# Side-chain swaps in a minibinder against a DUF2529 domain-containing protein

The target was the DUF2529 domain-containing protein from Cytobacillus kochii.

Target sequence: MLKIFSTQLFGLFKKWQDSHEESIEDAARILAQASVGEGHIYIYGKQEMQAVGIEATEGVDALANAKVWDSSASFDDISASDRFLIITRESDDKEALLLAQHLSNQFIPFATISALPSDNTEQLASYSDVHFDLQLKQGLVPNESGKRVGYPSAIGALFIYHGIKFTLDEILADY

Starting binder: SKLYKELRKKMNRKFSNSGKKSISIIERVAEAAKELSEEELEEKIKEIFKEVLDEYGIDYDDLGV

This is the structural model for those sequences.
Amino acid sequence: MLKIFSTQLFGLFKKWQDSHEESIEDAARILAQASVGEGHIYIYGKQEMQAVGIEATEGVDALANAKVWDSSASFDDISASDRFLIITRESDDKEALLLAQHLSNQFIPFATISALPSDNTEQLASYSDVHFDLQLKQGLVPNESGKRVGYPSAIGALFIYHGIKFTLDEILADY
Amino acid sequence: SKLYKELRKKMNRKFSNSGKKSISIIERVAEAAKELSEEELEEKIKEIFKEVLDEYGIDYDDLGV
């Protein structure tokens, strides 16, 4: 099973790298504005996507001025100097959409990453300045019962996050 | 809304460091949105971007929007 998972995952890394190159730069430029403007880069990860917030704030290469956005926090605490990265399993996550709508109404730029696309008209991509669709409809490996397992949502989100972080570090080094 | 995002995207790609101007634009647009209709706001957004880009010596028309 791990061999199959590994082979499929390598294909996905190439696909994401090739399809999101410009969007990675755009997202990094957005997030860099918080660093220059003395604001926070808020990371809001839902469910397994909380791994991105942990990496950004507690990892070996932690992102300066990053904070995990608490789902109980007041939207009144958000300023024009803040920038957001929102990461969800589903592109129509209702709680994330409330935040995205607020940011859009306040004209604050943000980027979003989602694993599973939606047919709904209300989606994160509709509000985001930059949206990363991982295009993950099922797990990468069949188990003994024929069910699909190994859904690499958090791995894919971390892959995109690191691409953004590398580019962000380059942007900030030129200041 | 779509115009605003496209203008920001092109401004960000043209400038390596647009953070203070992006914040100024956000504050001016948010303040204007309190008083203007959606149609009036769209014209005001163009005006705000022209003013900010002019401060940098950049022609708004060079954004290609």
């Amino acid at each position: 099973m791990l061999k199959i998972f590994s082979t499929q995952l390598f294909g996905l890394f190439k696909k994401w790298q090739d399809s999101h190159e410009e969007s990675i730069e755009d997202a990094a430029r957005i997030l860099a504005q918080a660093s220059v403007g003395e604001g926070h880069i808020y990371i809001y990860g839902k469910q397994e996507m909380q791994a991105v917030g942990i990496e950004a704030t507690e990892g070996v290469d932690a992102l300066a001025n990053a904070k995990v956005w608490d789902s109980s926090a007041s939207f009144d605490d958000i300023s024009a100097s803040d920038r957001f990265l929102i990461i969800t399993r589903e592109s129509d996550d209702k709680e994330a959409l409330l935040l995205a709508q607020h940011l859009s109404n306040q004209f604050i730029p943000f980027a979003t990453i989602s694993a599973l696309p939606s047919d709904n008209t209300e989606q994160l991509a509709s509000y985001s300045d930059v949206h990363f669709d991982l295009q993950l409809k099922q797990g990468l490996v069949p188990n003994e019962s024929g069910k699909r397992v190994g859904y690499p949502s958090a791995i894919g989100a971390l892959f995109i996050y690191h691409g953004i972080k590398f580019t962000l570090d380059e942007i900030l080094a030129d200041y | 809304s779509k115009l605003y995002k496209e203008l920001r995207k092109k401004m960000n790609r043209k400038f390596s460091n647009s953070g203070k101007k992006s914040i100024s634009i956000i504050e001016r647009v948010a303040e204007a949105a309190k008083e203007l209709s959606e149609e009036e706001l769209e014209e005001k957004i163009k005006e705000i971007f022209k003013e900010v880009l002019d401060e940098y010596g950049i022609d708004y028309d060079d954004l290609g929007v």

All structures and binding outcomes below were computed, and none was measured.

## Trial 1: S18->P/S22->D

Both binder serines hydrogen-bonded to target Q33, and S22 also to target R83. In the prediction, S18->P/S22->D seemed favorable to binding, and it became the parent sequence. Both new residues rested against Q33, and D22 formed a salt bridge with R83. Charge pairing or a stiffer loop may have helped.

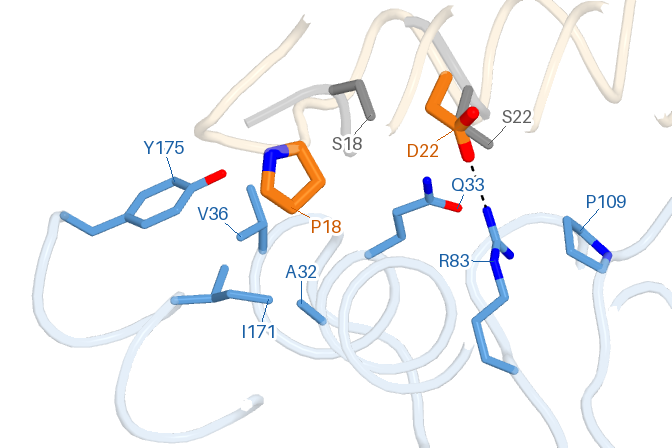
S18->P/S22->D near target Q33 and R83, with old side chains gray, new ones orange and target residues blue. These views use one predicted model apiece and draw its polar contacts as dashes; the text follows the consensus of the predictions, so the two can differ.

## Trial 2: D22->W/V29->L

Binder D22 contacted target Q33 and R83, and binder V29 lay against target F107. With D22->W/V29->L, the binder was expected to bind about as tightly, so the parent sequence stayed. The Q33 and F107 contacts survived. The lost R83 salt bridge was apparently dispensable or compensated for.

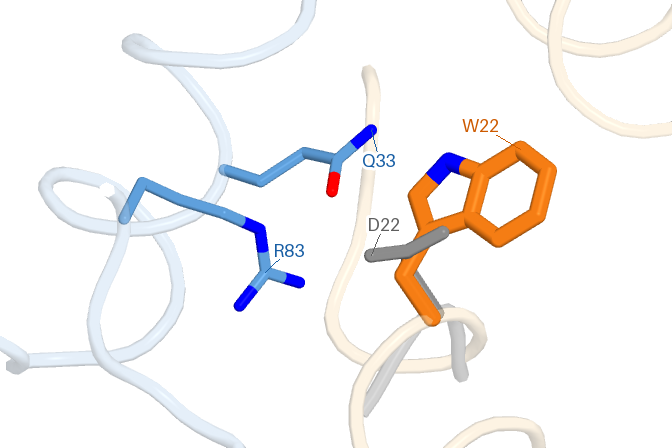
D22->W beside target Q33 and R83.

## Trial 3: S16->V

Binder loop residue S16 only grazed target R29 and I171. If tested, S16->V should come out ahead of the parent sequence, according to the model, and it was adopted. Valine brushed the same residues and target Q33, so the contacts did not explain the gain.

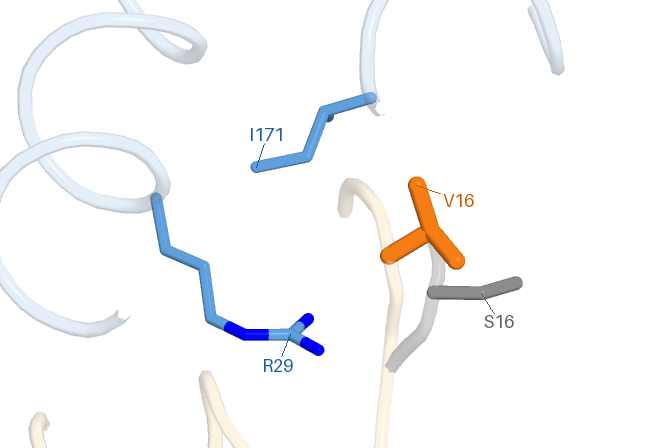
S16->V beside target R29 and I171.

## Trial 4: R8->L/R13->I/F15->M

Binder R8 lay against target P109 near R83, binder R13 paired with target D26, and the binder F15 backbone hydrogen-bonded to target R29. The swaps appeared to impair predicted binding severely and were dropped. No reliable binding mode emerged. Losing both arginines was a plausible cause, though no swap was isolated.

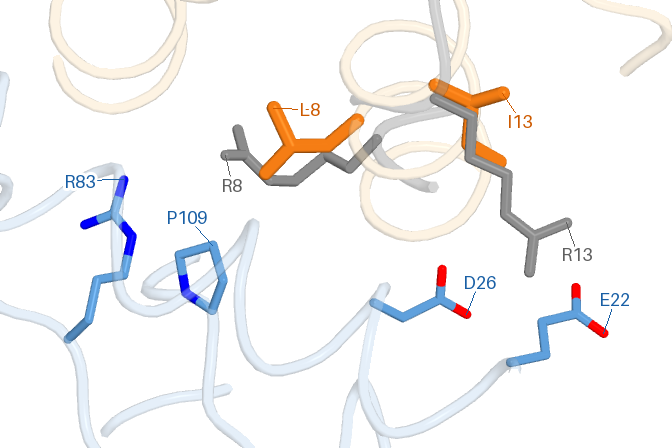
R8->L/R13->I with target E22, D26, R83 and P109.

## Trial 5: K9->G/I23->M/A33->M

Binder K9 grazed target D26, binder I23 met target G37, A80 and S81, and binder A33 met target F107. The combination was predicted to be highly unfavorable and was discarded. The binder could not be placed reliably. Glycine may have weakened the first helix, or the methionines may have fitted poorly.

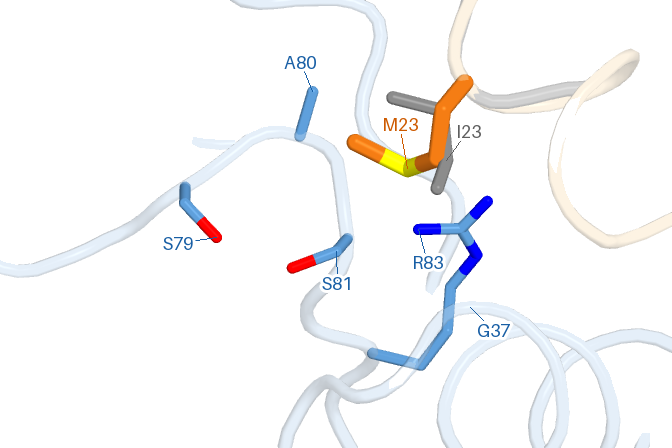
I23->M, laid onto the earlier pose, near target G37, A80 and S81.

## Trial 6: R13->Y

Binder R13 formed a salt bridge with target D26. With R13->Y, binding was expected to be about as tight, and the parent sequence remained. Tyrosine lay along target E25, D26 and R29 and hydrogen-bonded to D26, while binder K9 took over the salt bridge, probably offsetting the lost charge.

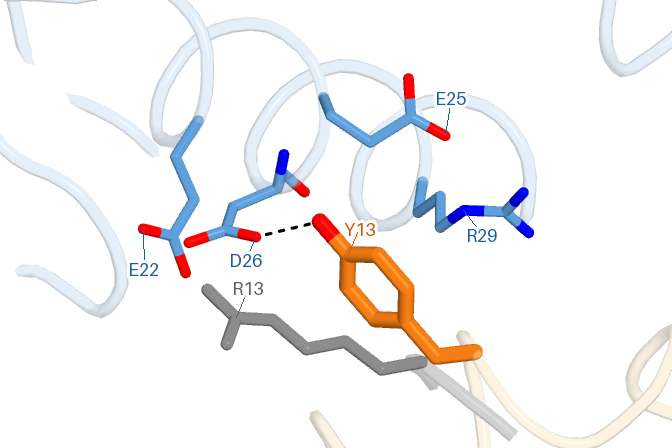
R13->Y with target E22, E25, D26 and R29.

## Trial 7: K21->S/E27->L

In the binder's second helix, K21 had no lasting target contact and E27 touched target A80. K21->S/E27->L was predicted to outperform the parent sequence and replaced it. S21 stayed free, L27 met A80, and the binder N17 backbone gained a hydrogen bond to target Q33. Leucine plausibly suited the nonpolar alanine better than glutamate did.

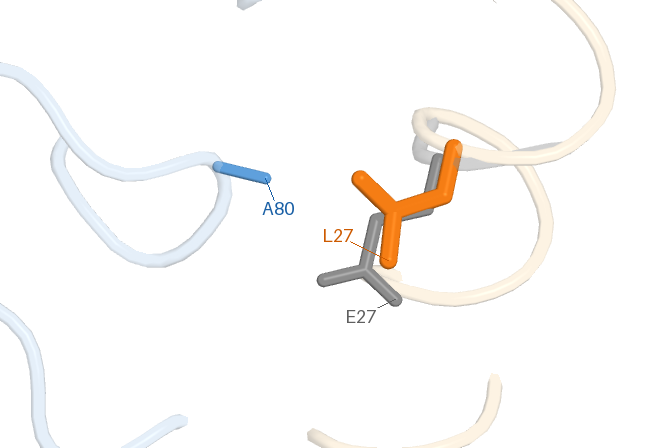
E27->L beside target A80.

## Trial 8: Y4->F/K9->R

Binder Y4 lay against target F107 and hydrogen-bonded to its backbone, while binder K9 touched target D26. The pair appeared to impair modelled binding greatly and was rejected. R9 gained a salt bridge with D26. F4 kept the ring contact but lacked the hydrogen-bonding hydroxyl, the likelier source of harm.

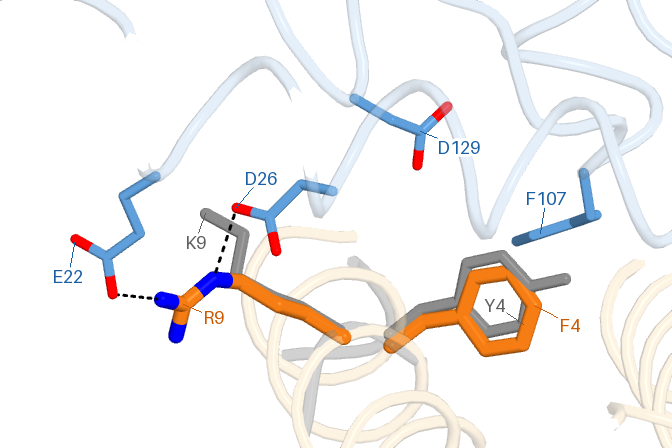
Y4->F/K9->R with target F107 and D26.

## Trial 9: K9->R/I23->T/I26->V

Binder K9 touched target D26, binder I23 met target A80 and S81, and binder I26 met target A80 and F107. These swaps seemed favorable to predicted binding and were carried forward. R9 paired with D26, T23 hydrogen-bonded to S81, and V26 settled against A80 and target I108. Either new polar interaction could have contributed, and R9's presence here strengthened the case against F4.

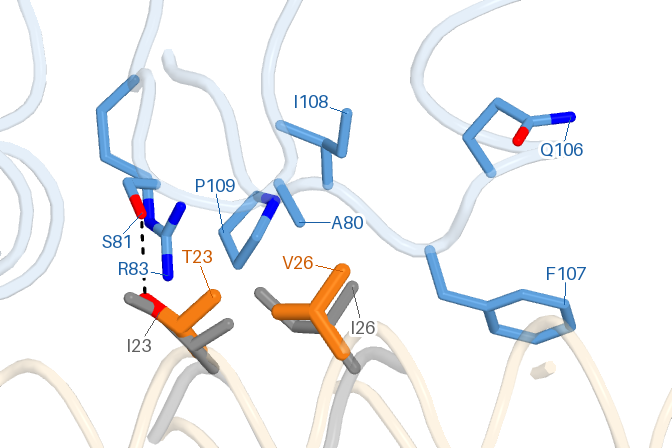
I23->T/I26->V near target A80, S81, F107 and I108.

## Trial 10: V16->Q

In the current parent sequence, V16 nestled against target V36 and Y175. With V16->Q, the binder was expected to bind less tightly, so valine stayed. Glutamine lost both contacts and only skimmed target R29, suggesting that this site preferred a compact nonpolar group.

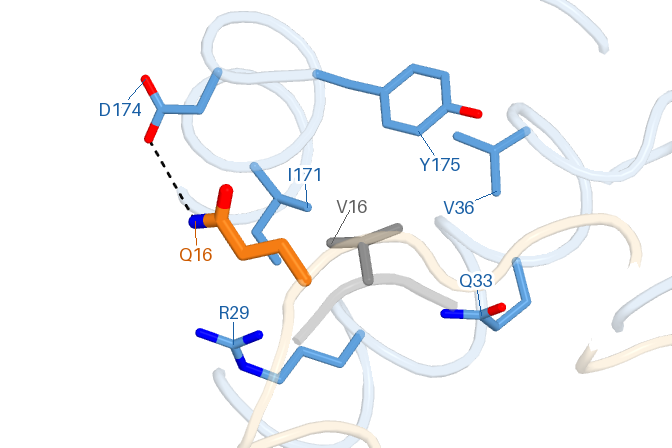
V16->Q near target R29, V36 and Y175.

## Trial 11: R13->N/V16->S/P18->V

Binder R13 engaged target E22, E25 and D26, binder V16 met target V36 and Y175, and binder P18 grazed Y175. The variant was predicted to fall far behind the parent sequence and was set aside. N13 and S16 made only glancing contacts, and V18 no steady ones. Shortening residue 13 and reversing the earlier valine gain probably both mattered.

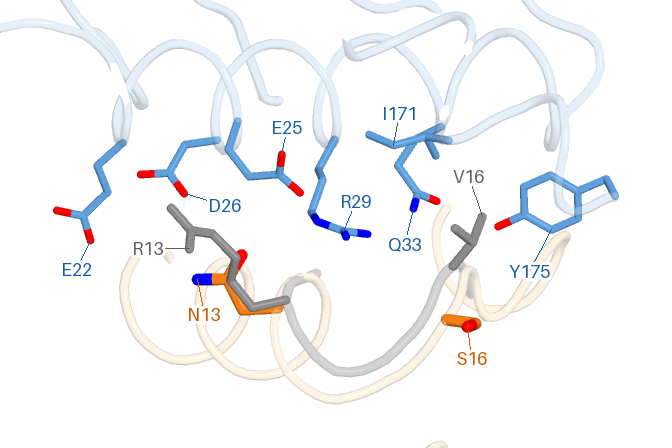
R13->N/V16->S near target E22, E25, D26 and Y175.

## Trial 12: R8->K/T23->H

Binder R8 rested on target P109, and binder T23 touched target A80 and hydrogen-bonded to target S81. R8->K/T23->H appeared to impair computed binding sharply and was not kept. K8 scarcely reached P109, and H23 retained A80 but lost the S81 bond. Either loss could have been responsible.

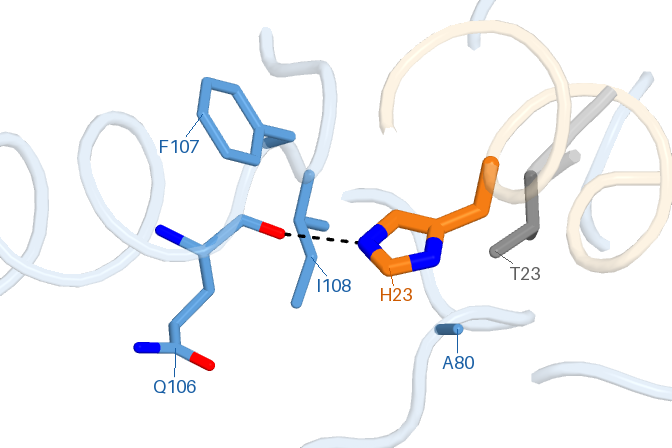
T23->H near target A80 and F107, with the old binder laid onto the new pose.

## Trial 13: Y4->F/K5->N

Binder Y4 hydrogen-bonded to the backbone of target F107, and binder K5 to that of target Y127 and S128. The swaps seemed strongly unfavorable to predicted binding and were discarded. The model found no dependable arrangement, perhaps because F4 lacked the hydroxyl and N5 lacked lysine's reach.

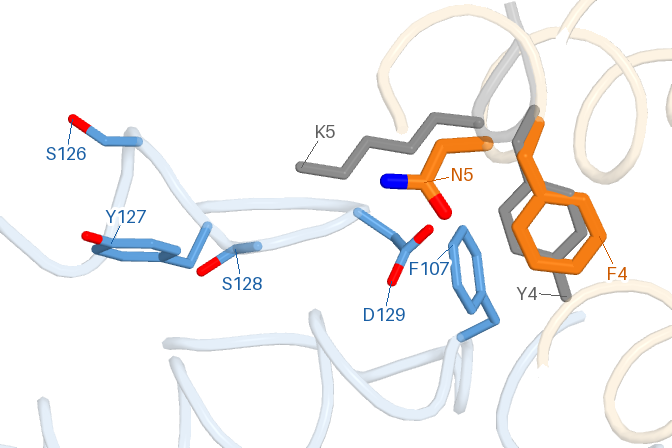
Y4->F/K5->N, laid onto the earlier pose, near target F107, Y127 and S128.

## Trial 14: Y4->L/N12->E/A30->W

Binder Y4 engaged target F107, binder N12 engaged target R29, and binder A30 skimmed target Q106 and F107. With these swaps, far weaker binding was expected, and the parent sequence stood. Placement of the binder was uncertain. Losing the tyrosine or crowding F107 with tryptophan could account for this.

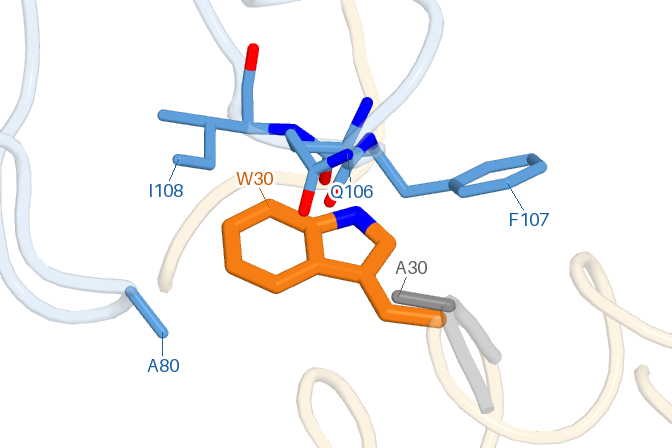
A30->W, laid onto the earlier pose, near target Q106 and F107.

## Trial 15: K5->N/R8->K

Binder K5 reached target Y127, S128 and D129, while binder R8 lay against target P109. If tested, K5->N/R8->K should trail the parent sequence badly, the model indicated, so it was dropped. No trustworthy complex resulted. Both swaps had appeared in earlier losing variants, but neither was tried alone.

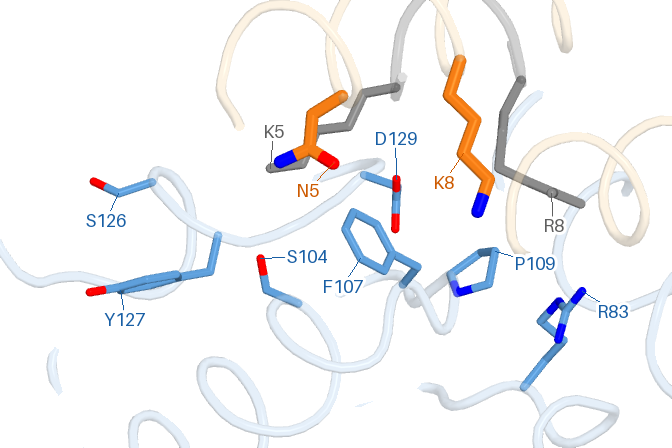
K5->N/R8->K with target P109, Y127 and D129.

## Trial 16: N17->Q

The backbone of binder loop residue N17 hydrogen-bonded to target Q33. N17->Q appeared to impair predicted binding and was rejected. Glutamine leaned on target Y175, the backbone bond vanished, and binder V16 lost target V36 and Y175. The longer side chain may have shifted the loop.

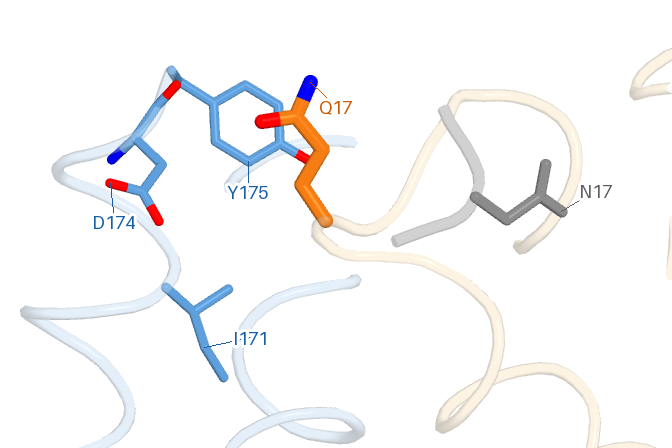
N17->Q near target I171 and Y175, with the old binder laid onto the new pose.

## Trial 17: Y4->F/A30->S

Binder Y4 lay against target F107 and bonded to its backbone, while binder A30 grazed target Q106 and F107. The pair seemed highly unfavorable in the prediction and was not kept. S30 made the same light contacts, whereas F4 again lost the hydrogen bond. This implicated the hydroxyl, although Y4->F was never isolated.

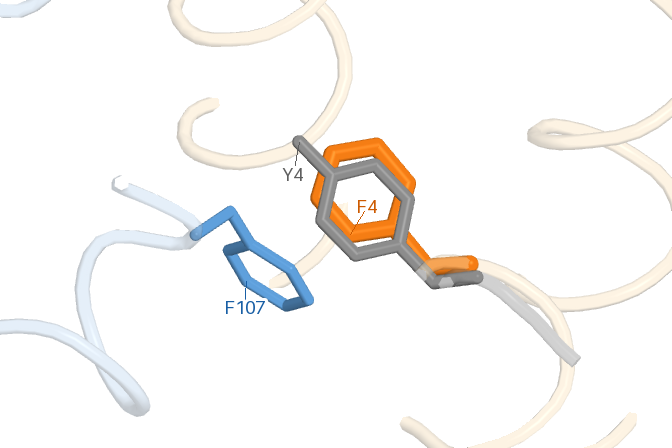
Y4->F beside target F107.

## Final design

The best design came from trial 9 and carried K9->R/S16->V/S18->P/K21->S/S22->D/I23->T/I26->V/E27->L. It was predicted to bind far better than the starting binder, with a confidently modelled interface.

Final binder: SKLYKELRRKMNRKFVNPGKSDTSIVLRVAEAAKELSEEELEEKIKEIFKEVLDEYGIDYDDLGV

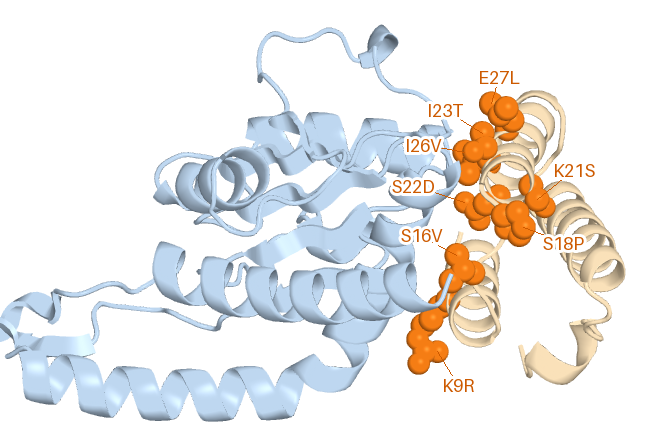
The final complex, with the target pale blue, the binder pale orange and side chains that differ from the start as orange spheres.

## What the target wants

On the binder's first helix, the predictions favored tyrosine at 4 for the ring and backbone of target F107, lysine at 5 for the backbone of target Y127 and S128, and arginine at 8 against target P109. Every variant altering these positions fared far worse, though always with multiple swaps. Target D26 suited nearby positive charge, supplied by binder R9 and R13. Tyrosine was also tolerated at 13.

The clearest evidence came from the binder loop, where single swaps favored valine over serine or glutamine at 16, beside target V36 and Y175, and asparagine over glutamine at 17.

On the second helix, the favored design offered threonine at 23 to target S81 and aliphatic side chains at 26, 27, 29 and 33 to the patch around target A80, F107 and I108. Binder D22 paired with target R83 but appeared replaceable.

The predictions argued against removing the binder's Y4 hydroxyl, shortening K5 or R8 and putting polar residues at 16, and more tentatively against enlarging residues 30 and 33 beside target F107.